Client: The target is a type II toxin-antitoxin system RelE/ParE family toxin from Streptosporangiaceae.

Target sequence: MAFTIILGSKIAEEQVDSLTDSEFAALMEVYETLRLVPENGEKLKREAPDGSAIRMITHRGIEVIYHIVGHAVEVVIIRVNRFPT

Starting binder: HNIDWSKIMIELGKLDKRFARAVVNLAPYGPNITDEMIDEELKDLSKEEVEEFKKKLRELLNQ

The predicted pose of the binder on its target:
């Protein structure tokens, strides 16, 4: 069963819109993981308002911050950060 | 019979961010997507880029 990925804020939407093609391709590779095994991301010490853990995956120069809404089979993206070069 | 539009968006997005956006906008029309709809969605891209999108979309739909 594959998770639905949702951009959870206007900030996340703007971050994704600003990615280069290379960074966006990296995000699509992260999406492959998030669709199938979103629990593989590192748990951070914060929780979303619904009590679910905030999680992080880093990949090819981007950092994706998200949480899982398990009962809805959804992954909610909170932030997509890039590393400065 | 159920098309996995999220997977199609991911695969096309690996090639071009504008392709991923086009898939998101076109997916609600499902199998009724026409060449005219694709041309309008990608009107700012070159002819070659639009043909690449159409070719890849057809390939992914035939899987």
């Amino acid at each position: 069963m594959a998770f639905t990925i949702i951009l959870g804020s206007k900030i996340a939407e703007e971050q994704v819109d600003s990615l280069t093609d290379s960074e966006f391709a990296a995000l699509m590779e992260v999406y492959e993981t998030l669709r199938l095994v979103p629990e593989n991301g590192e748990k951070l010490k914060r929780e979303a308002p619904d009590g679910s853990a905030i999680r992080m995956i880093t990949h090819r120069g981007i950092e994706v911050i998200y949480h899982i809404v398990g009962h809805a089979v959804e992954v909610v993206i909170i932030r997509v950060n890039r590393f400065p070069t | 019979h159920n098309i996995d539009w999220s997977k199609i968006m991911i695969e096309l997005g690996k090639l071009d961010k504008r392709f991923a956006r086009a898939v998101v906008n076109l997916a609600p029309y499902g199998p009724n997507i026409t060449d005219e709809m694709i041309d309008e969605e990608l009107k700012d891209l070159s002819k070659e880029e639009v043909e690449e999108f159409k070719k890849k979309l057809r390939e992914l739909l035939n899987q």

Consultant: Every structure and outcome here comes from computational prediction, with nothing measured in an assay.

Client: The first design changes the binder's E to S at position 11 and K to L at position 17. What happens?

Consultant: The pair is predicted to be very harmful, with no reliable binding pose. In the starting binder, our template, K17 on helix 2 hydrogen-bonds to the backbone of target D17 and L19 and rests against F24. Leucine's side chain cannot make those bonds, which may outweigh removing binder E11's negative charge near target E32.

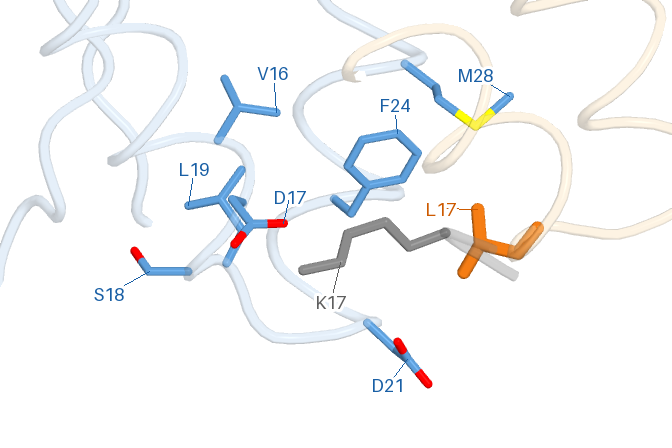
K to L at position 17 near target D17, L19 and F24, with the old side chain gray, the new one orange and target residues blue. Dashes in these pictures mark polar contacts in a single prediction; the description keeps to bonds found in a majority of the models.

Client: What about K to S at position 17 with R to Q at position 21?

Consultant: This is also predicted to be very harmful. Serine is probably too short to reach the target backbone as K17 does, and glutamine cannot keep the salt bridge from binder R21 to target D17. No dependable pose emerges, and either mutation could be responsible.

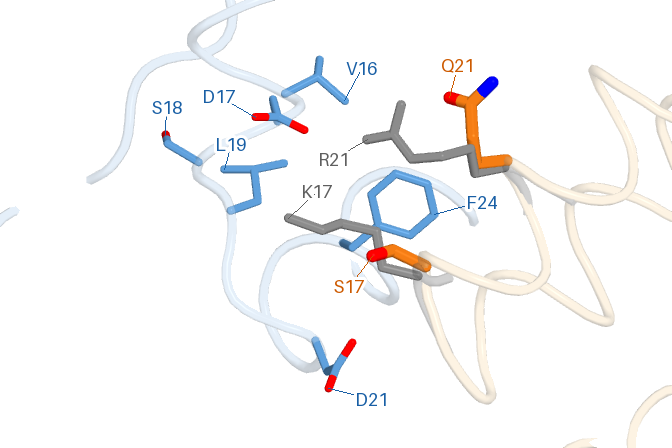
K to S at position 17 and R to Q at position 21, overlaid on the template's pose near target D17, L19 and F24.

Client: And M to I at position 9?

Consultant: That alone is predicted to be severely harmful, leaving the binder's placement uncertain. Binder M9, on helix 1, lies against target M28 and Y31. Isoleucine is also hydrophobic, but shorter and branched, so shape appears to matter here.

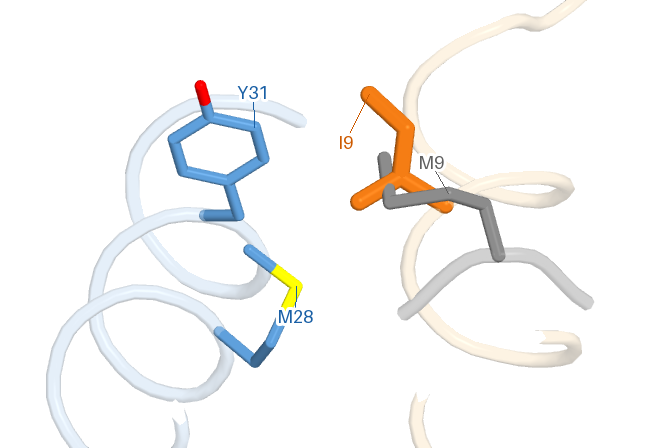
M to I at position 9, beside target M28 and Y31.

Client: How does D to E at position 4 fare with I to F at position 10?

Consultant: Together they are predicted to be very harmful. The binder's loop residue D4 forms a salt bridge with target R35, while I10 on helix 1 nestles among target M28, Y31, E32 and R35. Both replacements are larger and may fit poorly, though there is no trustworthy complex to inspect.

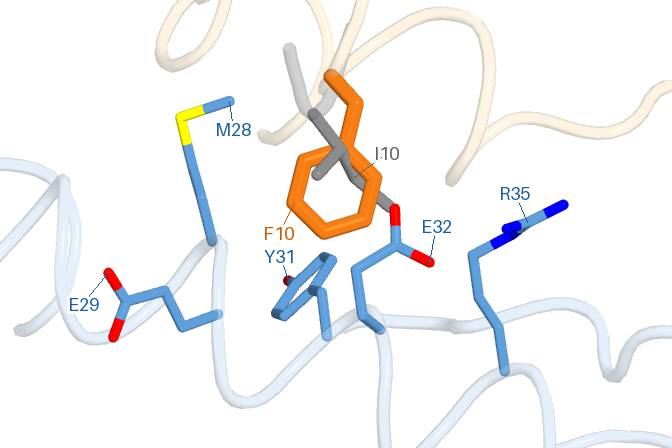
I to F at position 10, among target M28, Y31, E32 and R35.

Client: What does I to K at position 10 do?

Consultant: It is predicted to be strongly harmful, and no clear pose survives. Although target E32 is nearby, lysine would bring a charge against target M28 and Y31 and close to the positive R35. The site seems to prefer a compact hydrophobic group.

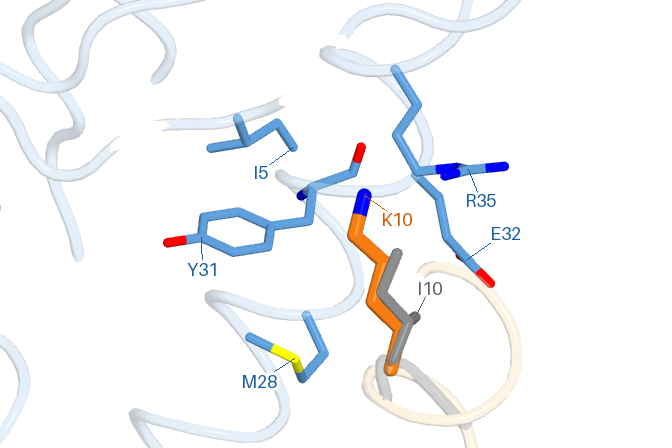
I to K at position 10, overlaid on the template's pose near target M28, Y31, E32 and R35.

Client: And K to L at position 14?

Consultant: Leucine there is predicted to be very harmful. K14, on the binder's helix 1, makes a salt bridge with target E32. A neutral side chain cannot replace it, which plausibly explains why the docking becomes uncertain.

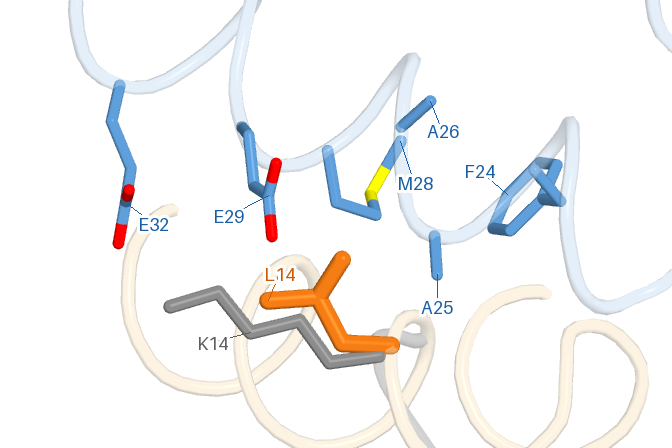
K to L at position 14, overlaid on the template's pose near target M28, E29 and E32.

Client: Suppose we take S to L at position 6 and E to D at position 11?

Consultant: The combination is predicted to be very harmful, with no convincing pose. Binder S6 only grazes target R35, and aspartate at position 11 keeps the negative charge that sits near target E32. Leucine might crowd the interface, but the contacts don't explain so large a loss.

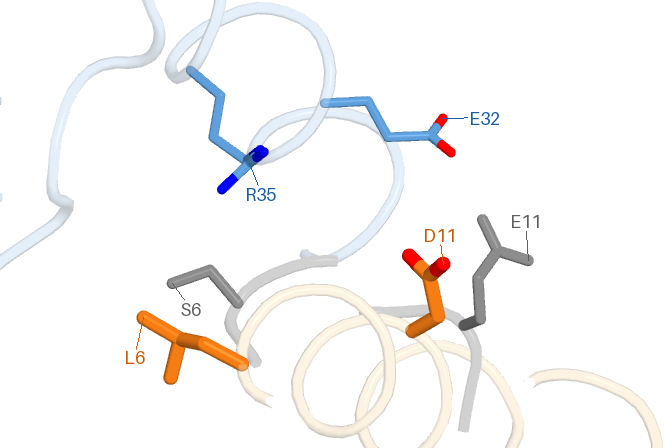
S to L at position 6 and E to D at position 11, overlaid on the template's pose near target E32 and R35.

Client: What about K to I at position 7 with I to T at position 10?

Consultant: These are predicted to be strongly harmful, and the placement becomes unreliable. Binder K7 hardly meets target R35, so suspicion falls on smaller, polar threonine weakening the packing against target M28 and Y31. This design doesn't separate the mutations, however.

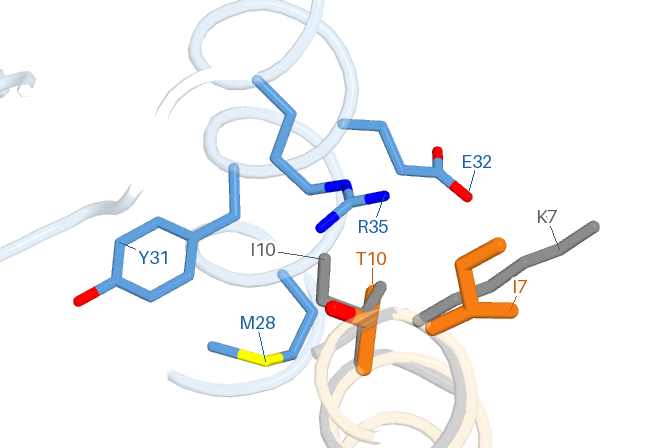
K to I at position 7 and I to T at position 10, overlaid on the template's pose near target M28, Y31 and R35.

Client: How about M to F at position 9?

Consultant: It is predicted to be very harmful, again without a dependable pose. Neither a rigid ring nor branched isoleucine substitutes for methionine, suggesting that its slim, flexible chain suits the surface of target M28 and Y31.

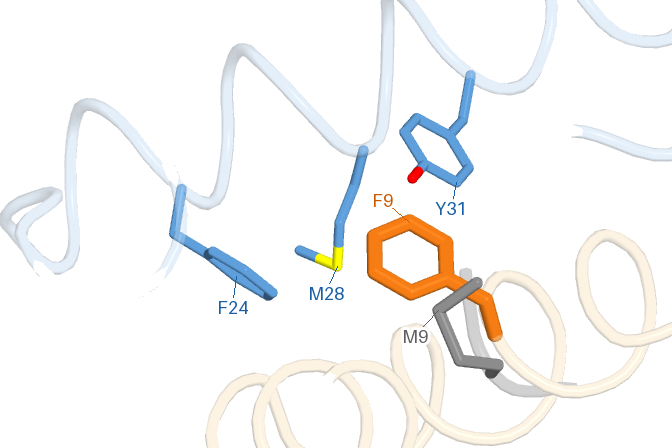
M to F at position 9, near target F24, M28 and Y31.

Client: What comes of K to A at position 7 with E to Q at position 11?

Consultant: This pair is predicted to be helpful, and the design replaces the starting binder as the template. On helix 1, binder E11 faces the like charge of target E32, whereas neutral Q11 hydrogen-bonds to it. Binder A7, like K7, only brushes target R35. Trading repulsion for a hydrogen bond is a plausible explanation, but neither mutation is isolated. The gain comes despite binder R21 losing its salt bridge with target D17.

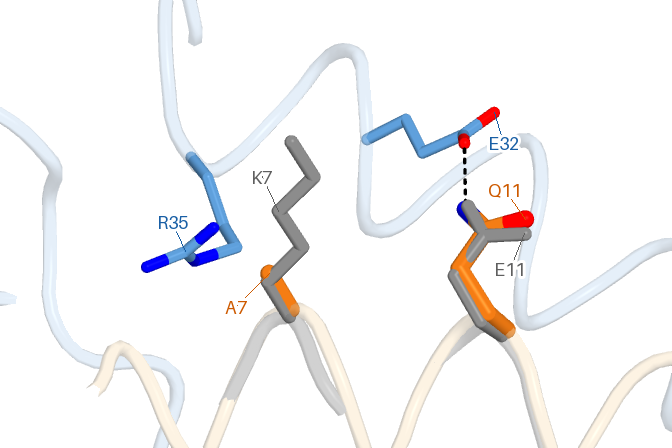
K to A at position 7 and E to Q at position 11, beside target E32 and R35.

Client: On that template, what about D to E at position 4 and D to W at position 16?

Consultant: They are predicted to be very harmful, leaving no credible pose. Tryptophan removes the negative charge of binder loop residue D16 near target D21, but adds considerable bulk. Glutamate may disturb the salt bridge to target R35. Either could contribute.

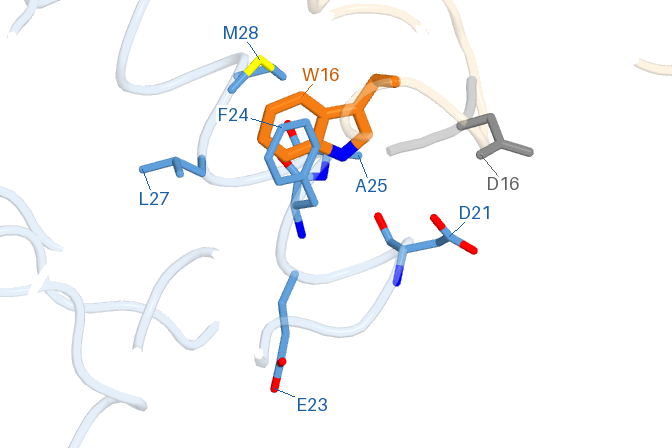
D to W at position 16, overlaid on the template's pose near target D21, F24 and A25.

Client: And A to I at position 7 with K to R at position 14?

Consultant: That pairing is predicted to be severely harmful. Binder K14 both leans on target E32 and pairs with its charge. Arginine stays positive, but its broader tip may fit badly, or isoleucine may be too bulky near target R35. With the pose uncertain, the cause stays open.

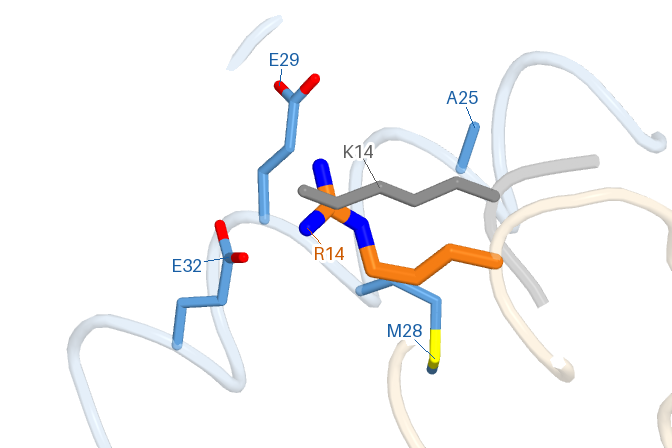
K to R at position 14, overlaid on the template's pose near target M28, E29 and E32.

Client: What happens with Q to E at position 11 and G to T at position 13?

Consultant: The effect is predicted to be very harmful, with no reliable docking. Glutamate restores the like charge near target E32. Binder G13, on helix 1, lightly touches target F24 and M28, where there may be little room for a side chain.

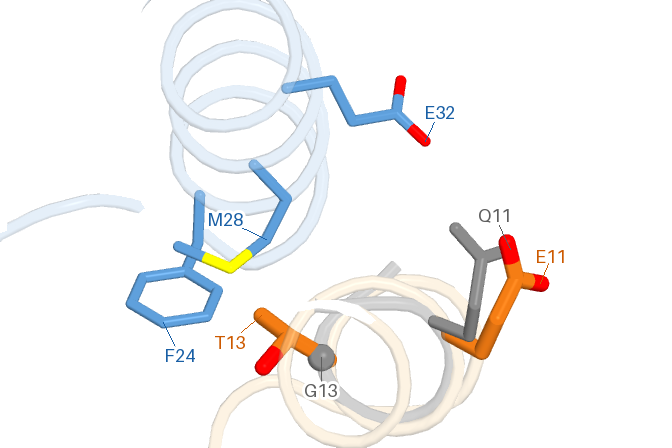
Q to E at position 11 and G to T at position 13, overlaid on the template's pose near target F24, M28 and E32.

Client: What about M to R at position 9?

Consultant: Arginine is predicted to be harmful. The binder keeps a pose, but R9 merely skims target M28 and Y31, where methionine packs closely. Its flexible chain may be easier to accommodate than isoleucine or phenylalanine, while its charged tip suits this hydrophobic patch poorly.

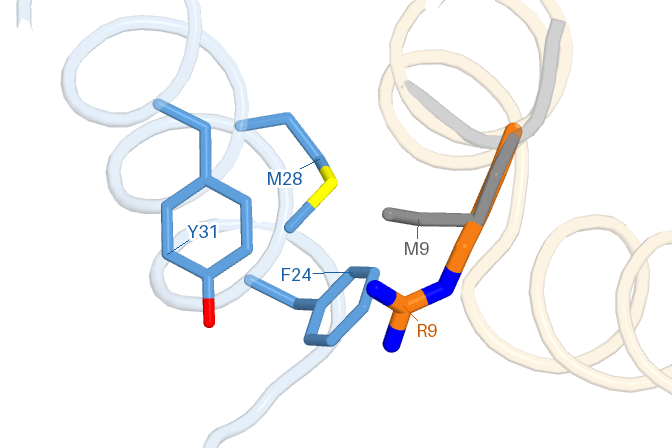
M to R at position 9, near target F24, M28 and Y31.

Client: And G to E at position 13 with K to I at position 14?

Consultant: Together these are predicted to be strongly harmful, and no clear placement remains. Glutamate adds bulk and charge near target F24 and M28, while isoleucine gives up the salt bridge to target E32. Both are plausible causes.

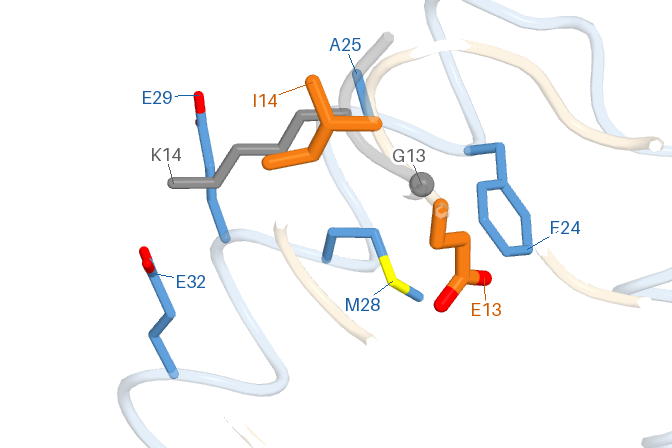
G to E at position 13 and K to I at position 14, overlaid on the template's pose near target F24, M28 and E32.

Client: How does I to F at position 10 fare alone?

Consultant: By itself it is predicted to be very harmful, with no trustworthy pose. So on this template the loss needs no accompanying mutation at position 4. The ring probably cannot fit isoleucine's space among target M28, Y31, E32 and R35.

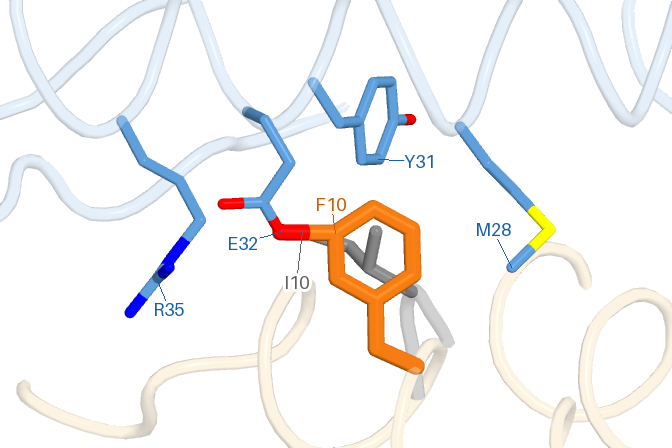
I to F at position 10, beside target M28, Y31, E32 and R35.

Client: What about A to G at position 7 and I to A at position 10?

Consultant: This is predicted to be very harmful too, leaving the complex ill-defined. Alanine probably gives up much of the packing against target M28 and Y31, and glycine may loosen the binder's helix 1.

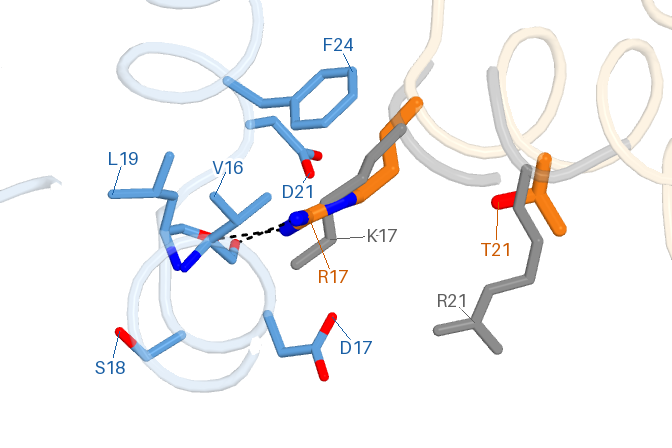
K to R at position 17 and R to T at position 21, near target V16, D17, L19 and F24.

Client: I skipped the design that comes just before that one, on the same template: K to R at position 17 with R to T at position 21. How does it fare?

Consultant: It is predicted to be harmful. Binder R17 still rests on target F24 and bonds to the backbone of L19, but switches from target D17 to V16, and its own backbone loses a hydrogen bond to target D21. Binder T21 loses R21's faint contact with target D17. These shifts may outweigh binder D16 no longer sitting near target D21. Neither this design nor the one with A to G at position 7 and I to A at position 10 is carried forward.

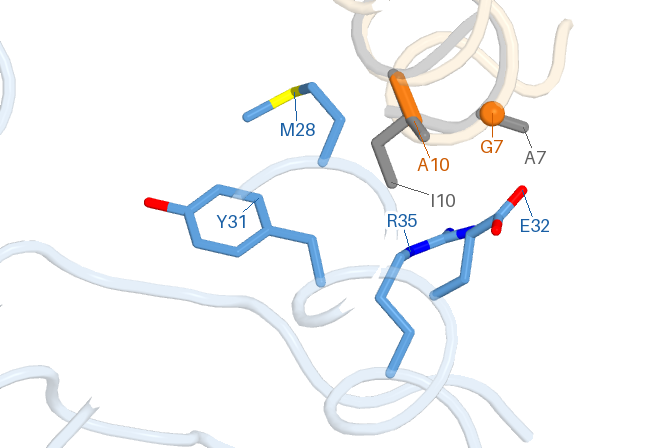
A to G at position 7 and I to A at position 10, overlaid on the template's pose near target M28, Y31, E32 and R35.

Client: And D to T at position 16?

Consultant: It is predicted to be very helpful, and this design becomes the template. Binder D16, in the loop between helices 1 and 2, puts a negative charge near target D21. Neutral T16 makes only glancing contact there, so the gain probably comes from relieving repulsion.

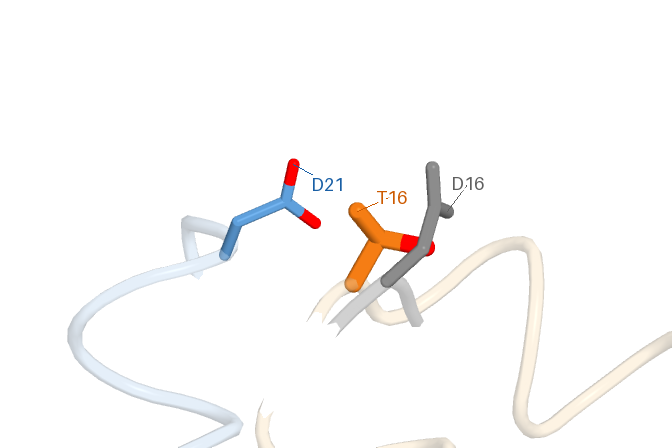
D to T at position 16, beside target D21.

Client: Which design is best overall?

Consultant: That one, which is predicted to be far better than the starting binder. It carries K to A at position 7, E to Q at position 11 and D to T at position 16.

Final binder: HNIDWSAIMIQLGKLTKRFARAVVNLAPYGPNITDEMIDEELKDLSKEEVEEFKKKLRELLNQ

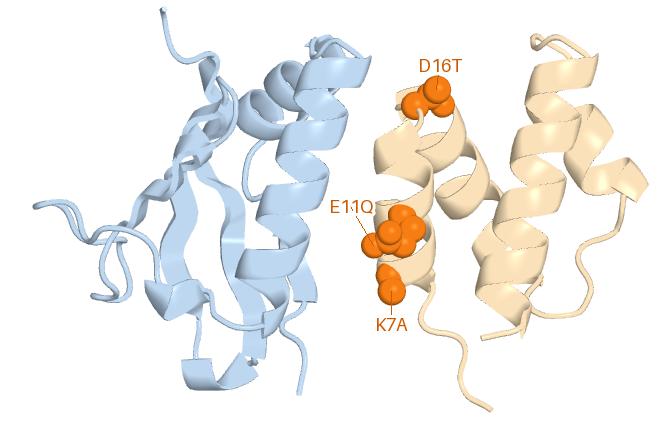
The final complex, with the target pale blue, the binder pale orange and side chains that differ from the start as orange spheres.

Client: So what does this target want from a binder?

Consultant: The predictions favor closely fitted hydrophobic side chains against target M28 and Y31: flexible methionine at binder position 9 and isoleucine at 10. Around them, they favor binder D4 paired with target R35, and binder K14 with target E32. On helix 2, binder K17 bonds to the target backbone and, with binder A20, covers target F24.

They also favor neutral, polar residues facing target E32 and D21, namely binder Q11 and T16, so avoid acids at those two positions. Avoid reshaping or charging positions 9 and 10, or removing the charge at 14. Keeping binder D4, G13 and K17 looks prudent, although that evidence comes only from paired mutations.